Interviewer: The starting design is a 68-residue minibinder against AP complex subunit sigma from Coleoidea.

The target sequence is: MLKFLLIINKAGRLRLSHYFEHHLQEDRSAMERDIVRHCLASDDKQCTFWEYRDFVVVYRKYVNLYLVAAVTSDENELAIYELMHNLLETLNVYFDKVSELDIIYNIDRVHVIIQEMFNTGYVMETSKNKALTSLRLLDTVKR

The starting binder is: SKEFERMFEEIVKDLLEDQKAHLRRIFDFSVRYYSEEYPDDPGEFAYSMNETMEILRELQAHFLAQNQ

Here is the predicted structure of the unmutated complex.
């Protein structure tokens, strides 16, 4: 199960957090700080993963951003890297090469895309169809 | 809540109308989205809305710089 997604910049600023399950306020703040610190320490790697609390954090670097997925320990890390790749591809189609600024300017649109691709934290073969539907819908709405 | 609406109005008061509309879209989405995600947890709602307000302040700074 996909628990949450984060997008973090190289300065350690959280640019997006998208949670598929409920968390207590104190838990989120501490968890996000710990993950940010680990991403900064891992900047020499294009991708990696580690255990944190009762889940696995999967990290992938993209240009000046860190993409982070937290998943239950029964998930295949390679499948999660493919999920993150698919998200990036969808964002690149929508934004024509997504940048940090595109995410900040359109944080609501990014949340909608994630919500459509990863309904309830489960993404299977239907995620591509949902992403295409989200792109068609967003293309009919002024940005 | 009323507090986030006041914060929003202060953020947008010196922006152009299309810039205000842009930030209003994000704010209204966030209120709806986090209300649905955290219907029984005002602490989580407030935490998430405060993250949104930080983004809106960064956008405010970008827009004000563009308006010079």
């Amino acid at each position: 199960m996909l628990k949450f997604l984060l997008i973090i910049n190289k300065a350690g600023r959280l640019r997006l957090s998208h949670y598929f399950e409920h968390h207590l306020q104190e838990d989120r703040s501490a968890m996000e700080r710990d993950i940010v610190r680990h991403c900064l320490a891992s900047d020499d790697k294009q991708c990696t993963f580690w255990e944190y609390r009762d889940f696995v954090v999967v990290y992938r670097k993209y240009v000046n951003l860190y993409l982070v997925a937290a998943v239950t320990s029964d998930e295949n890390e390679l499948a999660i890297y493919e999920l993150m790749h698919n998200l990036l591809e969808t964002l690149n189609v929508y934004f024509d090469k997504v940048s940090e600024l595109d995410i900040i300017y359109n944080i609501d649109r990014v949340h909608v895309i994630i919500q459509e691709m990863f309904n309830t934290g489960y993404v299977m073969e239907t995620s591509k169809n949902k992403a295409l539907t989200s792109l068609r819908l967003l293309d009919t709405v002024k940005r | 809540s009323k507090e986030f609406e006041r914060m929003f109005e202060e953020i947008v008061k010196d922006l152009l109308e299309d810039q205000k509309a842009h930030l209003r879209r994000i704010f209204d989405f966030s209120v709806r989205y986090y209300s649905e995600e955290y219907p029984d947890d005002p602490g989580e709602f407030a935490y998430s809305m405060n993250e949104t307000m930080e983004i809106l302040r960064e956008l405010q700074a970008h827009f004000l710089a563009q308006n010079q």

How does it sit?

Designer: Its second and third helices lie against the target. Binder F29, I55, L59, H62 and F63 cover a helical patch running from target L101 to V112, while binder E44, E51 and E58 pair with target arginines. All structures and changes in binding here are computed, not measured.

Interviewer: What does E58→N, in binder helix 3, do?

Designer: It is expected to hurt badly. E58 forms salt bridges with target R13 and R15, and with asparagine the binder has no reliable pose. A shorter, neutral side chain probably cannot hold that positive patch.

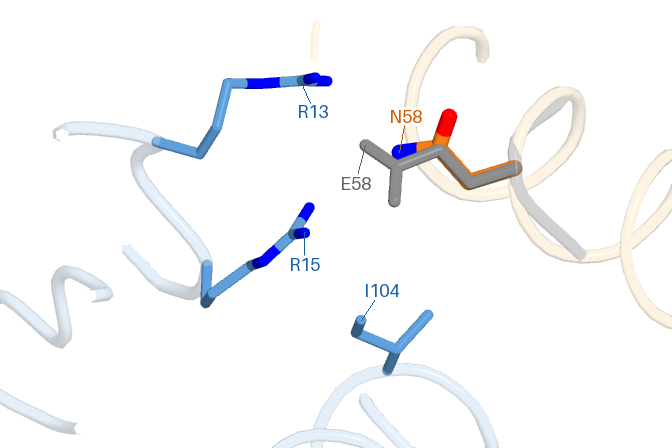
E58→N laid onto the earlier pose, with the old side chain gray, the new one orange, and target R13, R15 and I104 blue. These views use one predicted model apiece and draw its polar contacts as dashes; the discussion ignores those that don't recur across predictions.

Interviewer: And H22→N, in the binder's second helix?

Designer: That substitution is also expected to hurt greatly. The histidine rests against target Y105 and hydrogen-bonds to its backbone. The variant cannot be placed confidently; asparagine can hydrogen-bond, so the missing ring may be the problem.

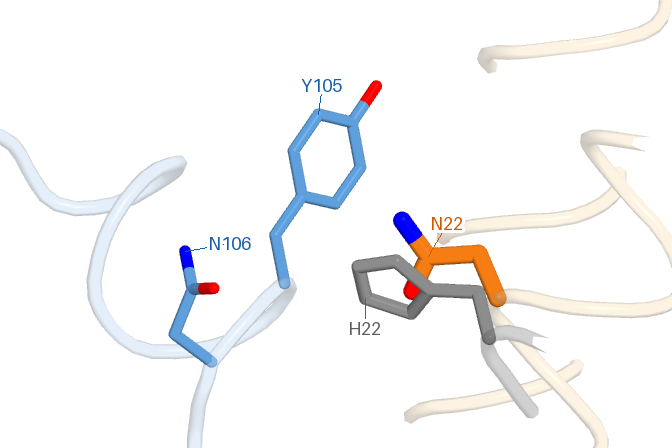
Binder H22→N beside target Y105 and N106.

Interviewer: What about H62→L, late in helix 3?

Designer: Expect it to hurt severely. Binder H62 touches target L101. Leucine seems a natural partner for another leucine, yet no dependable pose emerges, and the contacts don't explain why.

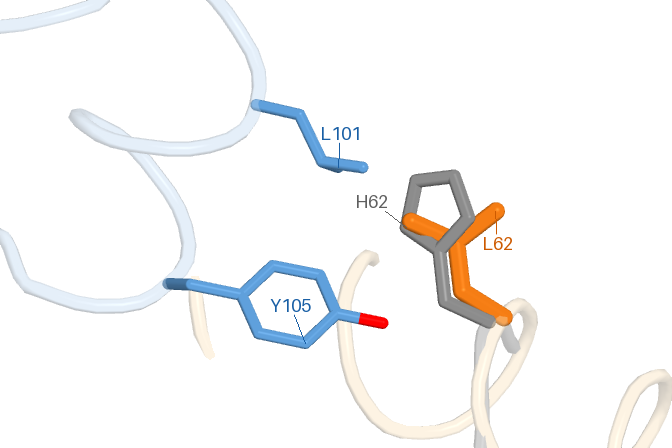
H62→L overlaid on the earlier pose, near target L101 and Y105.

Interviewer: How does E58→M fare?

Designer: It is expected to hurt a great deal, and its placement is uncertain. Methionine has the length to reach target R13 and R15 but cannot form glutamate's salt bridges, which suggests that charge matters.

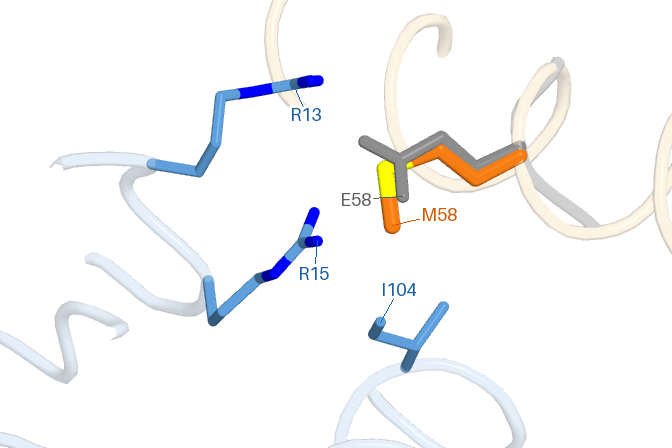
E58→M overlaid on the earlier pose, with target R13, R15 and I104.

Interviewer: And I55→Y, midway along helix 3?

Designer: This is expected to hurt sharply. Binder I55 nestles against target I107, whereas the variant finds no convincing fit. Tyrosine may be too bulky for that nonpolar spot.

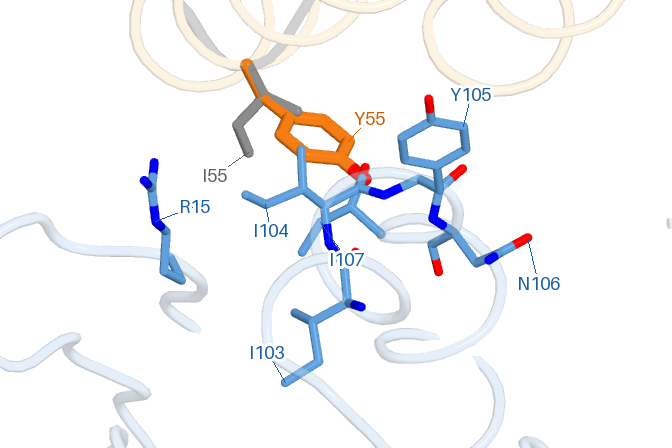
I55→Y overlaid on the earlier pose, near target R15 and I103 through I107.

Interviewer: Suppose E44→Q and Y47→W come together in that helix?

Designer: The pair is expected to hurt badly. Binder E44 touches target H22 through L24, bonds to the Q25 backbone and pairs with R28. Binder Y47 lies across target Q25, R28, S29 and E32, hydrogen-bonding to E32. Losing the charge or the hydroxyl could explain the uncertain pose, but neither substitution can be singled out. The start remains the working design.

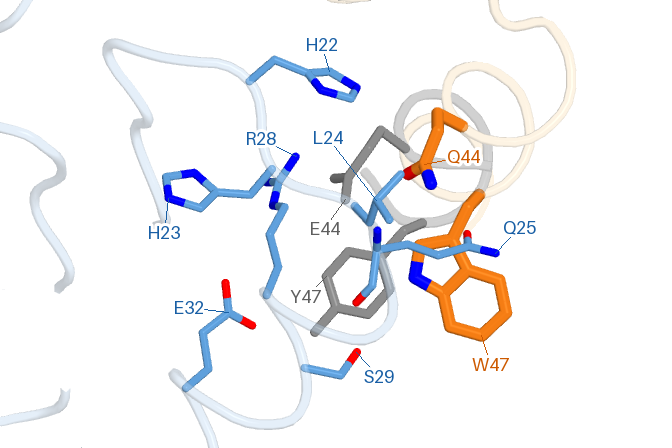
E44→Q and Y47→W, with target H22 through Q25, R28, S29 and E32.

Interviewer: What happens with E37→K, in helix 2?

Designer: It is expected to help greatly. Glutamate only grazes target Y19, while lysine lies against it and hydrogen-bonds to its backbone. Lysine's long chain ends in a hydrogen-bond donor, which plausibly suits this strand. Although binder Y38 loses its bond to target R28, this becomes the working design.

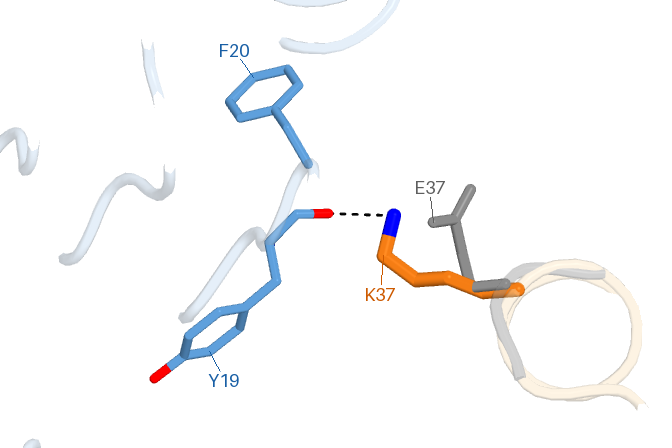
E37→K beside target Y19 and F20.

Interviewer: And R25→H, in the same helix?

Designer: That is expected to hurt severely. Binder R25 forms a salt bridge with target D108 and leans on R109 despite their like charges. Histidine gives no trustworthy pose, perhaps because it is shorter and mostly neutral.

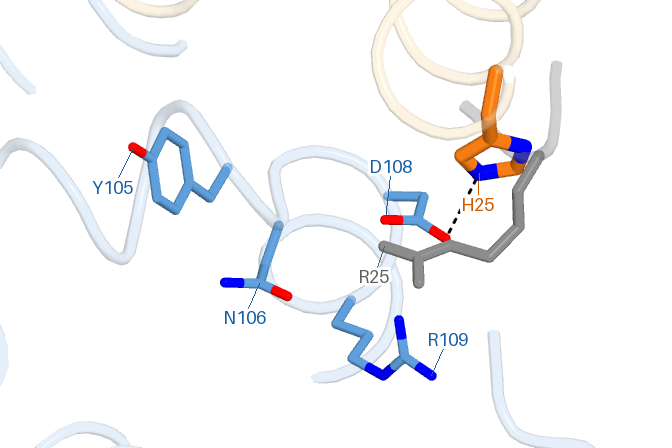
R25→H with target Y105, N106, D108 and R109.

Interviewer: What about E44→R?

Designer: Expect it to hurt badly. In the working design, E44 bonds to the target's Q25 backbone and pairs with R28. Arginine would bring positive charge toward R28, a likely reason the variant has no settled placement.

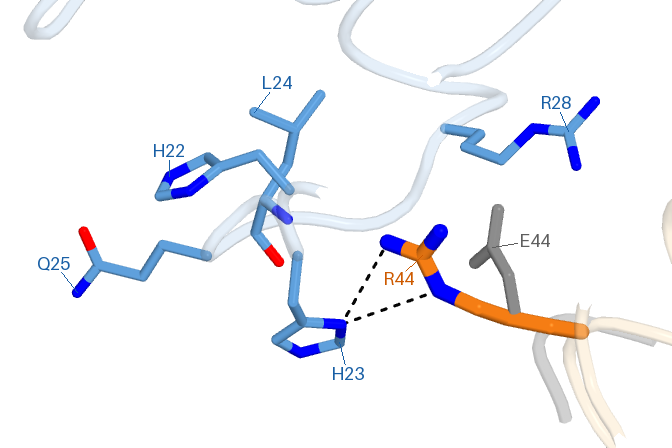
E44→R near target H22 through Q25 and R28.

Interviewer: How do S48→D and E51→H do together, in helix 3?

Designer: They are expected to help, and both join the working design. At binder position 48, a hydrogen bond to target R28 becomes a salt bridge. Position 51 gives up its bonds to target S17 and R28, but no longer holds a negative charge near E32; histidine instead bonds to the L14 backbone and touches R15. Elsewhere, binder Y34 and Y38 gain hydrogen bonds to target H111 and R28, respectively. Relocating the acid may preserve attraction while easing repulsion, though neither substitution earns the credit alone.

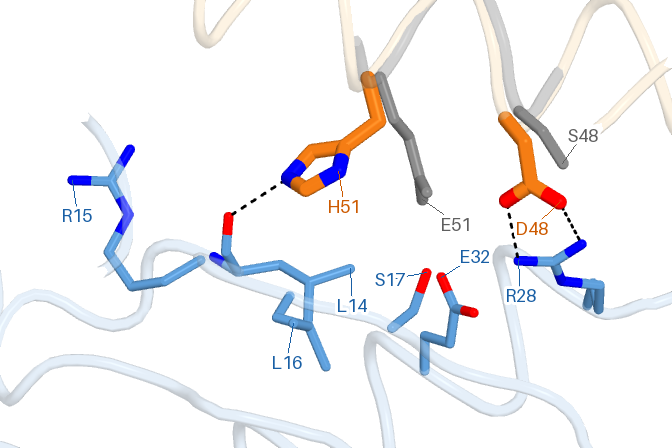
S48→D and E51→H, with target L14 through S17, R28 and E32.

Interviewer: What does H22→M do in the binder?

Designer: It is expected to hurt greatly, leaving the pose unresolved. Methionine's side chain cannot reproduce the hydrogen bond to the target's Y105 backbone. Taken with asparagine, this suggests the site favors a ring and a polar group together.

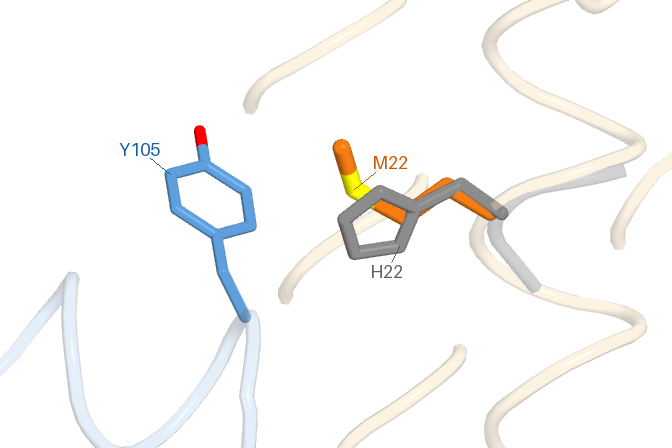
Binder H22→M beside target Y105.

Interviewer: And E44→N?

Designer: This one is expected to help, and it is carried forward. By now E44 makes only its salt bridge with target R28. Asparagine hydrogen-bonds to R28 and the H23 backbone, and rests against Q25. With binder D48 also pairing with R28, a charge at 44 may be dispensable.

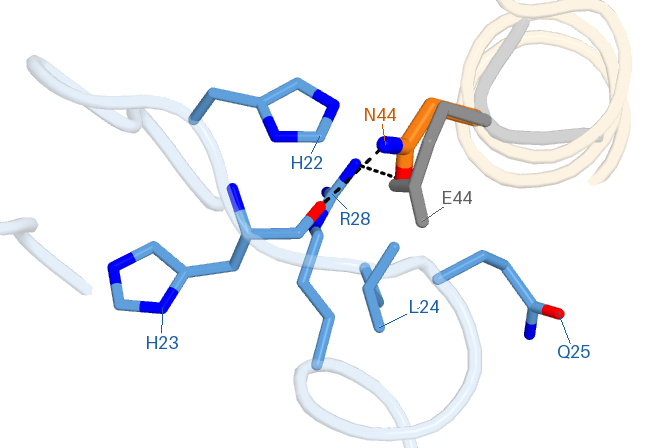
E44→N near target H22 through Q25 and R28.

Interviewer: How about E58→D?

Designer: It is expected to make little difference, so the working design keeps E58. Aspartate retains the salt bridges with target R13 and R15, while some contacts shift elsewhere. Charge appears to matter more here than length.

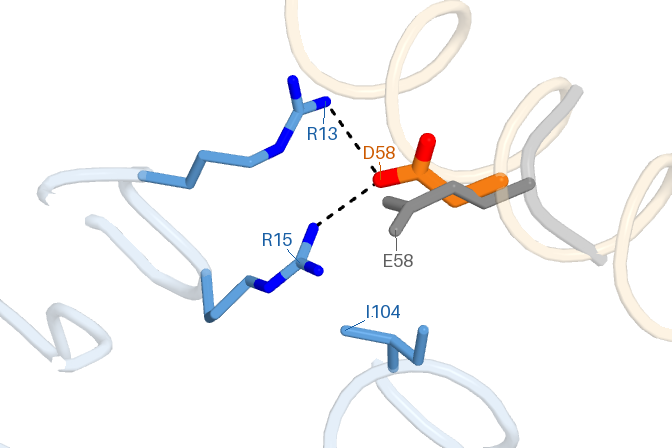
E58→D with target R13, R15 and I104.

Interviewer: What follows from N44→T?

Designer: Threonine is expected to hurt. It still touches target Q25 but lacks asparagine's hydrogen bonds to H23 and R28, perhaps because its hydroxyl has less reach. Binder Y34 also loses its bond to target H111. N44 stays.

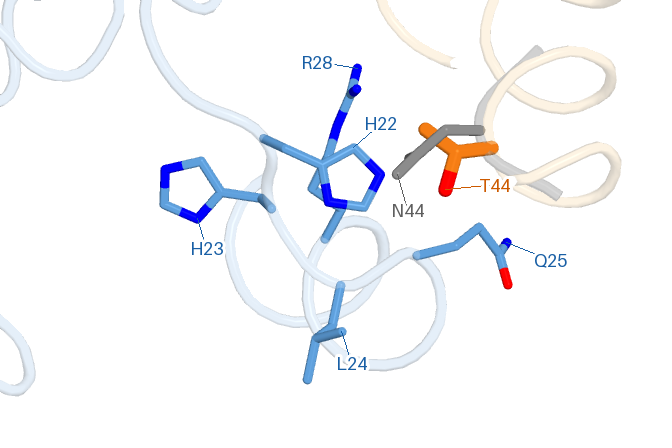
N44→T near target H22 through Q25 and R28.

Interviewer: And E58→R with its neighbor L59→P?

Designer: Together they are expected to hurt severely. The salt bridges with target R13 and R15 give way to like charges side by side, and proline loses leucine's hold on target I104 and Y105. Proline may also distort helix 3. Binder E54 picks up a salt bridge with R13, apparently not enough to compensate. Either substitution, or both, could be responsible.

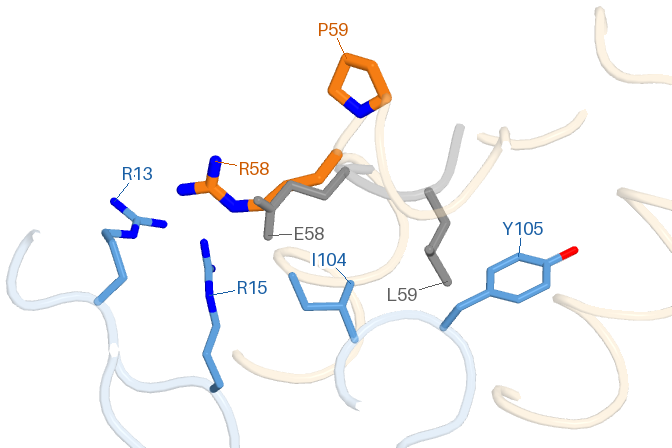
E58→R and L59→P, with target R13, R15, I104 and Y105.

Interviewer: What about R25→Y?

Designer: It is expected to hurt a great deal. Tyrosine removes a positive charge near target R109 and K142, and touches D108 and K142. However, the salt bridge with D108 becomes a hydrogen bond, and binder F29 loses contact with target V112. As with histidine, losing the charge pair is a plausible cause.

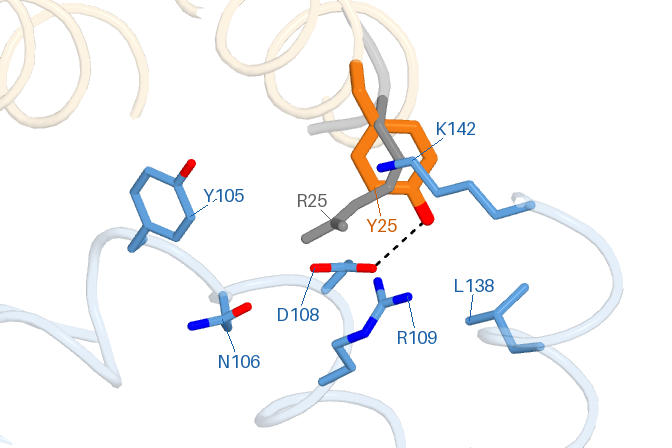
R25→Y with target residues including D108, R109 and K142.

Interviewer: Which design comes out best overall?

Designer: The one carrying E37→K, E44→N, S48→D and E51→H. It is predicted to bind far better than the start, and its interface is modelled with confidence.

Its sequence is: SKEFERMFEEIVKDLLEDQKAHLRRIFDFSVRYYSEKYPDDPGNFAYDMNHTMEILRELQAHFLAQNQ

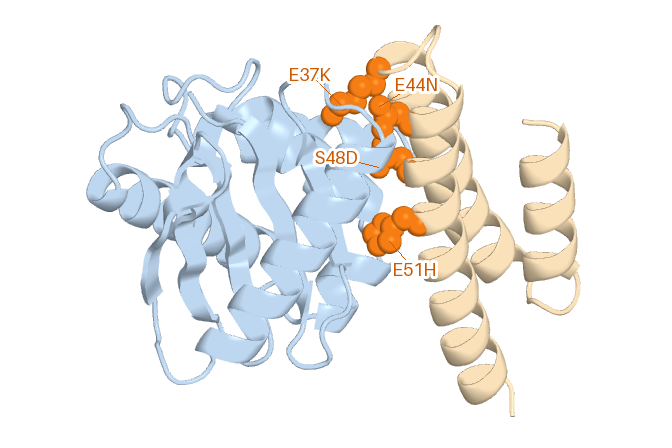
The whole final complex, with the target pale blue, the binder pale orange and side chains that differ from the start as orange spheres.

Interviewer: So what does this target want from a binder?

Designer: The predictions favor matched charges: an acid at binder position 58 for target R13 and R15, arginine at 25 for target D108, and aspartate at 48 for target R28, accompanied by histidine at 51. They also favor side chains that hydrogen-bond to the target's backbone, namely binder H22, K37, N44 and H51. Binder F29, I55, L59, H62 and F63 cover the helical patch, while Y47 lies along the helix bearing target R28.

They disfavor removing the charge at binder 25 or 58, putting arginine or threonine at 44, enlarging 55 to tyrosine, and trading the histidines at 22 and 62 for side chains without a ring. The pairings of Q44 with W47 and R58 with P59 are also predicted to be poor choices.